Designing a minibinder for YcgE

The surface this binder covers on YcgE, a putative bacterial helix-turn-helix transcriptional regulator, is mostly helical and mixes nonpolar side chains with polar and charged ones. All structures and binding effects here come from computation, and none has been measured.

Target sequence: MPSEQSKHTELADALNWAGRELSAATVLFHTAIAERLGLNTTDHKCADILAQTGAITAGELAERTGLTTGAITGVVDRLEKAGFVRRERDPSDRRQVIIQPIQEEMERQIAPLFGSMGQAMVELYSNYSEQELALILDFMNKSTKVLQEEAIKLREEIH

Starting binder sequence: MPKITKEQFENPIELAKFFLSVFGIDRNDPRAKNLLELLEETLELFDDPDVSEEAVQDAAAAALGALTFYYAYVYMERARKAQ

Here is the predicted structure of the unmutated complex.
């Protein structure tokens, strides 16, 4: 049997590999989510803006994103097909189109995509005590902090 | 496992921002803010020629892991609300 110090090293190495495998699983998972939504990265960015601003004109959305009006038309078409927005005429200028986000519909469309994963995660957490979950949470928070601090150090050393 | 490309890393960031907006979690929530900052700083490493490829891949792996657990938190809150 390895010594206690050797066992600690084996576990640390295993944690590093588990992190890489989790990353790969995350890529697979949200690739599947993106495919089910039928939306690309630009569409998600626009949807995020609309969720924050509320209803704005297509012209305002183009300005905020730097996209052409043709690109915005494509984005709005895909978001409308998904049920995330609807088009309305601007009452003050009928030549303009207002893009209205539909918050409740976005929640309704997204929740089923996470349904099975959410249930699996609830079940997973139920297998751990409060102290075990607190320990896992502490490790995740501290790992996040280490990465943030190391990223800052790398930027400061270069610049 | 294949290397994480910059493009493959950017999509999770935008998805996270979108879900935070949809679920109503305050983007200034310290947990959400720290995660988004980590993801964006990790993205900058992809463009830095002085950072080794291995360091970029390790940082990206850790950041995506953190993202996964944060999504689990968001989704767990959604599941509790639905009860």
């Amino acid at each position: 049997m390895p010594s206690e110090q050797s066992k600690h090293t084996e576990l640390a190495d295993a944690l590093n590999w588990a992190g890489r495998e989790l990353s790969a699983a995350t890529v697979l998972f949200h690739t599947a989510i993106a495919e089910r939504l039928g939306l690309n990265t630009t569409d998600h960015k626009c949807a995020d803006i609309l969720a924050q601003t509320g209803a704005i004109t297509a012209g305002e959305l183009a300005e905020r994103t730097g996209l052409t009006t043709g690109a915005i038309t494509g984005v709005v078409d895909r978001l409308e097909k998904a049920g995330f927005v609807r088009r309305e005429r601007d009452p003050s200028d009928r030549r303009q189109v207002i893009i209205q986000p539909i918050q409740e519909e976005m929640e309704r469309q997204i929740a089923p995509l996470f349904g099975s994963m959410g249930q699996a995660m609830v079940e997973l957490y139920s297998n751990y005590s409060e102290q075990e979950l607190a320990l896992i949470l502490d490790f995740m928070n501290k790992s996040t902090k280490v990465l943030q601090e190391e990223a800052i150090k790398l930027r400061e050393e270069i610049h | 496992m294949p290397k994480i490309t910059k493009e493959q890393f950017e999509n999770p960031i935008e998805l996270a921002k979108f879900f935070l907006s949809v679920f109503g979690i305050d983007r200034n929530d310290p947990r959400a803010k720290n995660l988004l900052e980590l993801l964006e700083e990790t993205l900058e490493l992809f463009d830095d020629p002085d950072v080794s490829e291995e360091a970029v891949q390790d940082a990206a792996a850790a950041a995506l892991g953190a993202l996964t657990f944060y999504y689990a938190y968001v989704y767990m809150e959604r599941a509790r609300k639905a009860q």

Each design makes one substitution in the reference, the best binder so far, which at first is the starting sequence.

Binder Ala61, in helix 3, rests against target Arg20. What does Ala61 to Ser do?

Result: Predicted affinity is lower. The variant has no reliable pose, so its contacts are unknown, but a polar group may be unwelcome here.

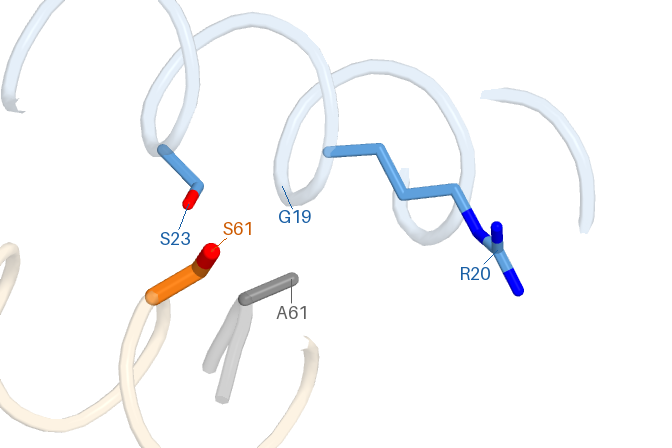
Ala61 to Ser overlaid near target Arg20 and Ser23, with the old side chain gray, the new one orange and target residues blue. Only one of the repeated predictions is pictured each time, with dashes for its possible hydrogen bonds; the text counts only contacts that most of the models share.

In helix 2, the backbone of binder Asn34 hydrogen-bonds to target Gln148. How does Asn34 to Lys fare?

Result: It ranks lower, again with an uncertain pose. Repulsion from nearby target lysines is only a possibility.

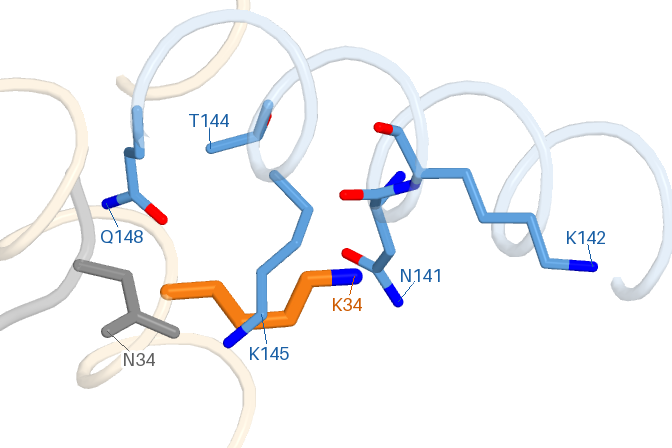
Asn34 to Lys overlaid near target Lys142, Lys145 and Gln148.

Binder Phe18, in helix 1, sits among target Ala47, Asp48, Phe84, Met106 and Ile110. What follows from Phe18 to Tyr?

Result: The substitution is expected to reduce affinity. No dependable pose emerges, though burying a hydroxyl in this largely nonpolar pocket could be costly.

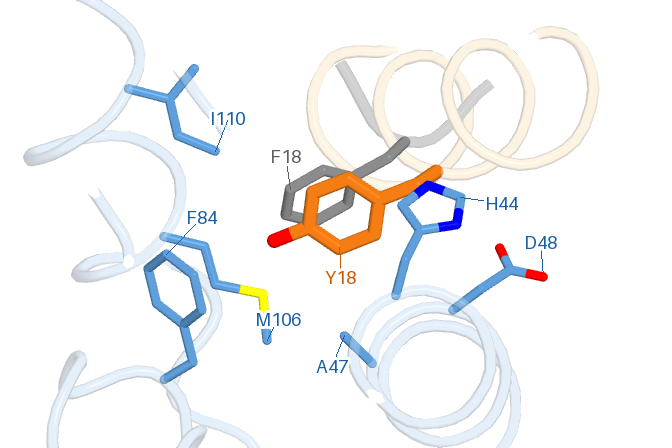
Phe18 to Tyr among target Ala47, Asp48, Phe84, Met106 and Ile110.

The binder's own Asp48, in a loop, grazes target Ile158. What about Asp48 to Ser?

Result: Predicted affinity is about the same, and the reference stays. The pose is doubtful, but such a marginal contact probably matters little.

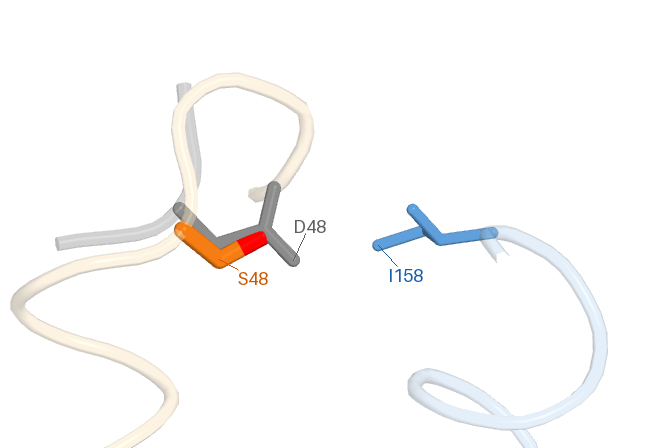
Asp48 to Ser overlaid near target Ile158.

Binder Ala79, late in helix 3, has no consistent target contact. What does Ala79 to Arg do?

Result: The design is predicted to bind far more tightly and becomes the reference. Arg79 hydrogen-bonds to target Gln119, which alanine cannot do. Binder Asn11 and Tyr71 also gain hydrogen bonds to target His30, and binder Glu54 pairs with target Arg20, while some nonpolar contacts lapse. The benefit may therefore extend beyond the arginine's own bond.

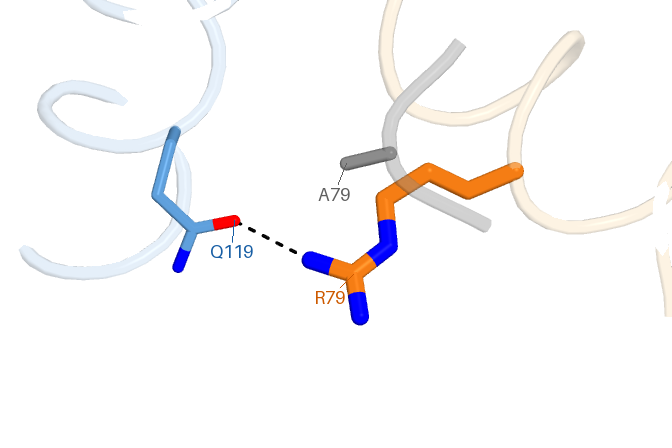
Ala79 to Arg beside target Gln119, with the old binder overlaid on the new pose.

Binder Asp50 lies in a loop with no lasting hold on the target. How does Asp50 to Pro compare?

Result: It ranks lower. Proline makes no regular contact either, so the interface does not explain the loss; it may strain the loop.

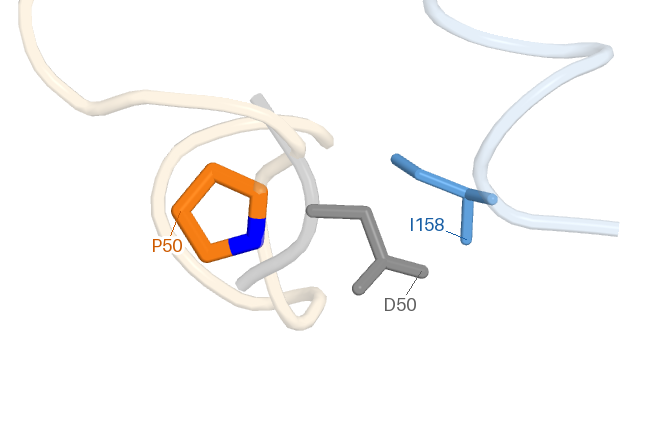
Asp50 to Pro, shown with target Ile158.

In helix 3, binder Ala59 just brushes target Leu147. What happens with Ala59 to Leu?

Result: Predicted affinity is essentially unchanged, and the reference is kept. Leucine meets Leu147 more fully, but this extra nonpolar contact apparently adds little.

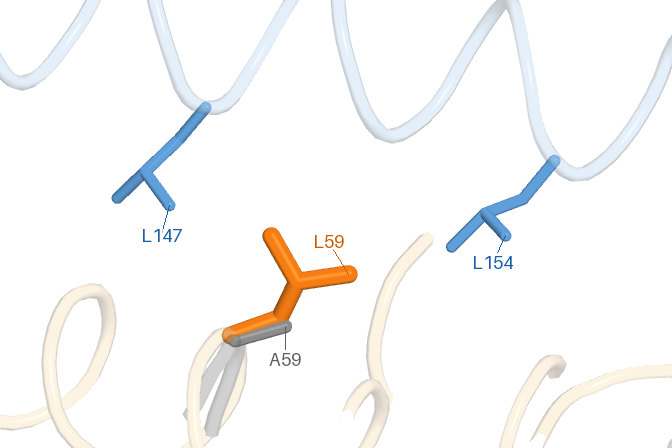
Ala59 to Leu near target Leu147 and Leu154.

Binder Leu38, in helix 2, now only skims target Leu147. What is the effect of Leu38 to Asn?

Result: This is expected to enhance affinity, and it joins Arg79 in the reference. Asn38 lightly touches target Gln148, and binder Thr68 loses its hydrogen bond to target Thr26. These contacts do not explain the gain, though a polar residue may suit a position so loosely covered by the target.

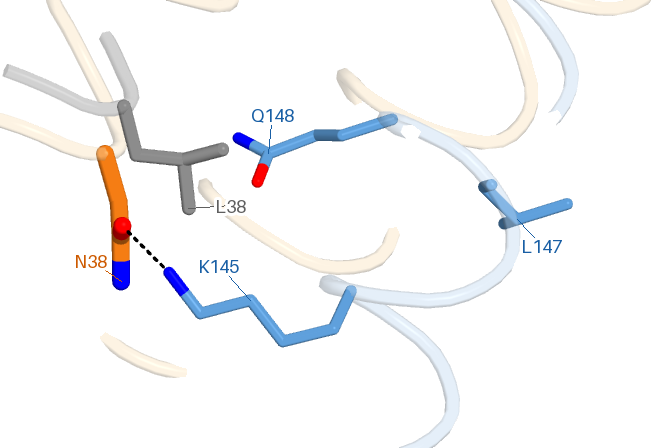
Leu38 to Asn near target Leu147 and Gln148.

Binder Ala72, in helix 3, lies against target Met121 and Tyr125. How does Ala72 to Val fare?

Result: Predicted affinity is higher, and Val72 is carried forward. The pose shifts, placing valine against target Met117 and Met121 and rearranging contacts at the binder's N-terminus. Its branched nonpolar side chain probably fills the space by the methionines better.

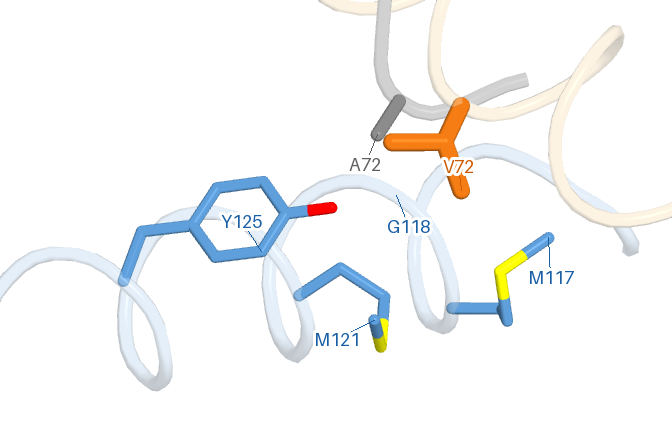
Ala72 to Val near target Met117, Met121 and Tyr125.

Binder Ala61 now touches target Ser23, and its backbone hydrogen-bonds to target Thr26. What does Ala61 to Asn do?

Result: The design is predicted to bind far more weakly. Asn61 contacts target Arg20 and hydrogen-bonds to Ser23, but the Thr26 bond goes and the binder's N-terminal contacts change. Together with the serine result, this suggests a site suited to a small nonpolar residue.

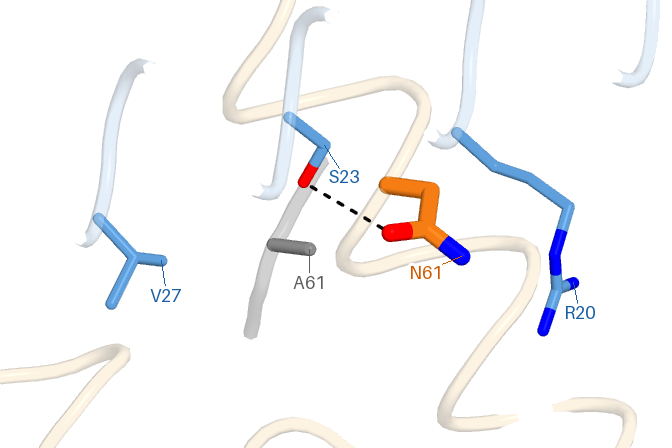
Ala61 to Asn near target Arg20, Ser23 and Val27.

At the start of helix 1, binder Asn11 hydrogen-bonds to the target's Leu39 backbone and His44, and through its own backbone to Thr41. What follows from Asn11 to Val?

Result: It ranks lower. Valine leans on target His30 instead, and those hydrogen bonds disappear. The asparagine amide likely helps anchor this end of the helix.

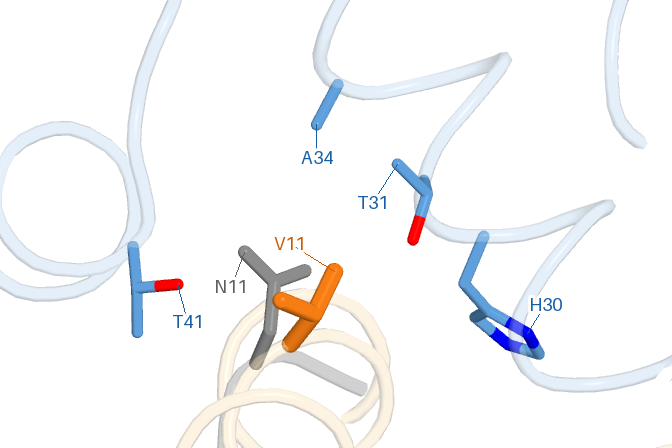
Asn11 to Val near target His30 and Thr41, with the old binder overlaid on the new pose.

Next door, binder Pro12 contacts target His30. What about Pro12 to Phe?

Result: The variant is predicted to bind more tightly and becomes the reference. The ring spans target His30, Thr31 and Ala34, and binder Ile4 gains contact with target Val27. Broader coverage plausibly outweighs the loss of the backbone bond from binder Ala61 to target Thr26.

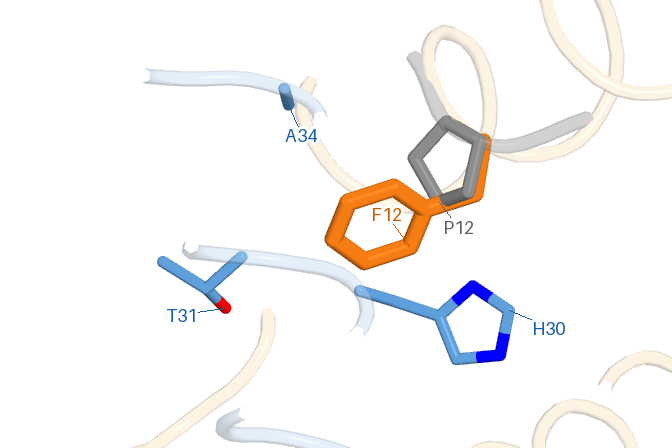
Pro12 to Phe beside target His30, Thr31 and Ala34.

With binder Phe12 covering target His30, Thr31 and Ala34, how does Phe12 to Trp compare?

Result: It ranks about level, so Phe12 stays. Tryptophan still covers His30 and Thr31 and hydrogen-bonds to the His30 backbone, but leaves Ala34. Either aromatic ring seems to serve.

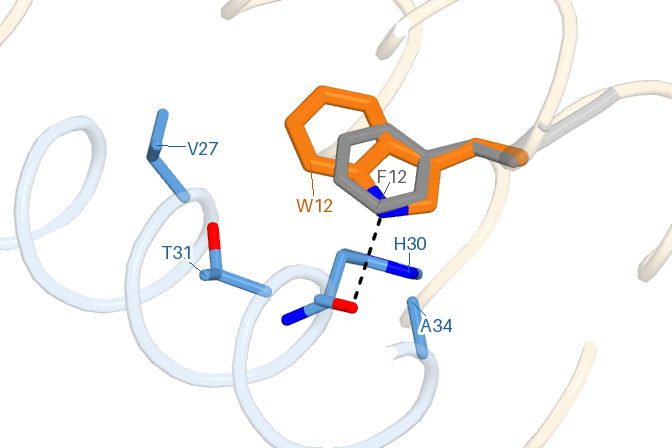
Phe12 to Trp near target His30, Thr31 and Ala34.

Binder Tyr71, in helix 3, touches target His30 and Phe114. What is the effect of Tyr71 to Phe?

Result: The substitution is expected to reduce affinity. Phenylalanine keeps Phe114 but loses His30, and binder Phe23 parts from target Glu107, although other helix 1 contacts appear. The hydroxyl may help the ring engage the polar histidine.

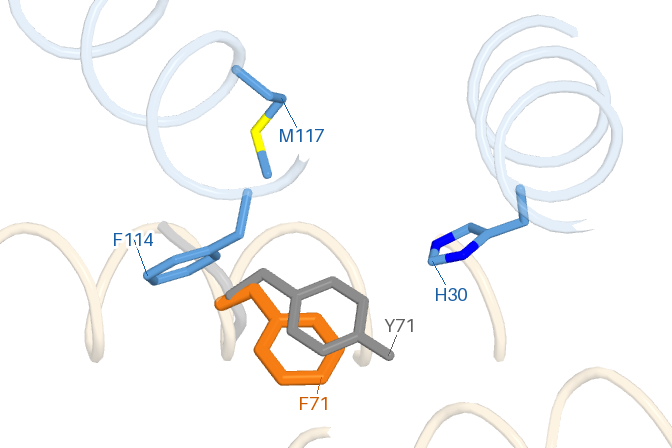
Tyr71 to Phe near target His30 and Phe114.

Binder Lys17, in helix 1, makes glancing contact with target Asp48. What does Lys17 to Val do?

Result: Predicted affinity hardly moves, and the reference stands. Valine settles against Asp48, while binder Glu14 leaves both that like charge and target His44. Gains and losses may cancel.

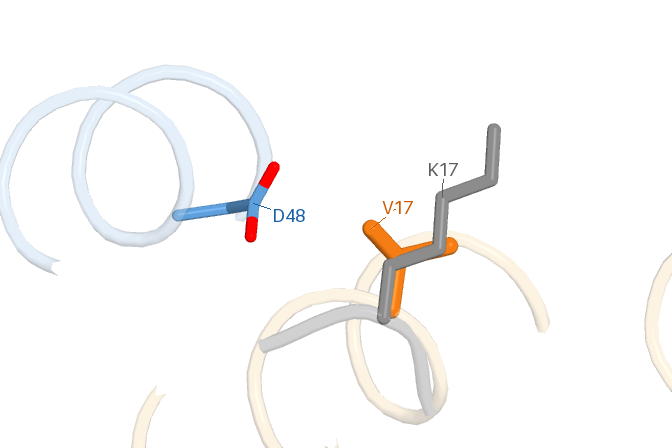
Lys17 to Val beside target Asp48.

The best design overall combines Pro12 to Phe, Leu38 to Asn, Ala72 to Val and Ala79 to Arg. It ranks far higher than the start, and its interface is predicted with confidence.

Final binder sequence: MPKITKEQFENFIELAKFFLSVFGIDRNDPRAKNLLENLEETLELFDDPDVSEEAVQDAAAAALGALTFYYVYVYMERRRKAQ

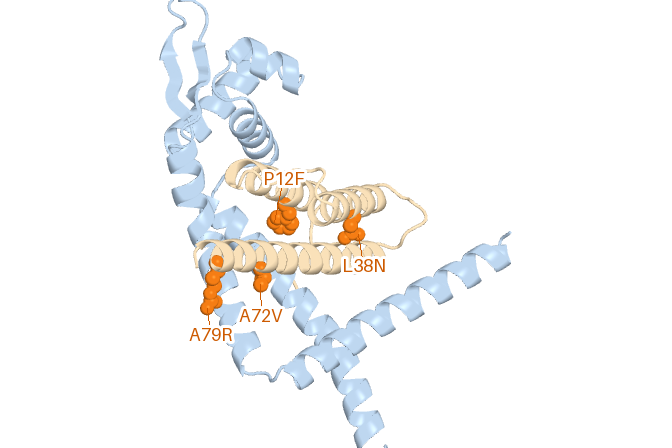
The final complex, with the target pale blue, the binder pale orange and the substituted side chains as orange spheres.

The predictions favor an interface carried by binder helices 1 and 3. Helix 1 wants Asn11 for hydrogen bonds, an aromatic ring at position 12 over target His30 and Thr31, and Phe18 in the pocket lined by target Phe84, Met106 and Ile110. Helix 3 wants alanine at 61, Tyr71 against target His30 and Phe114, and Val72 against the target methionines. Arg79 is strongly favored over alanine, although in the final model it is binder Tyr75 that bonds to target Gln119. Off these helices, asparagine is preferred to leucine at 38.

The same predictions argue against polar residues at binder position 61, tyrosine at 18, valine at 11, phenylalanine at 71, lysine at 34 and proline at 50. Extra nonpolar contact at 17 or 59 brings no expected gain.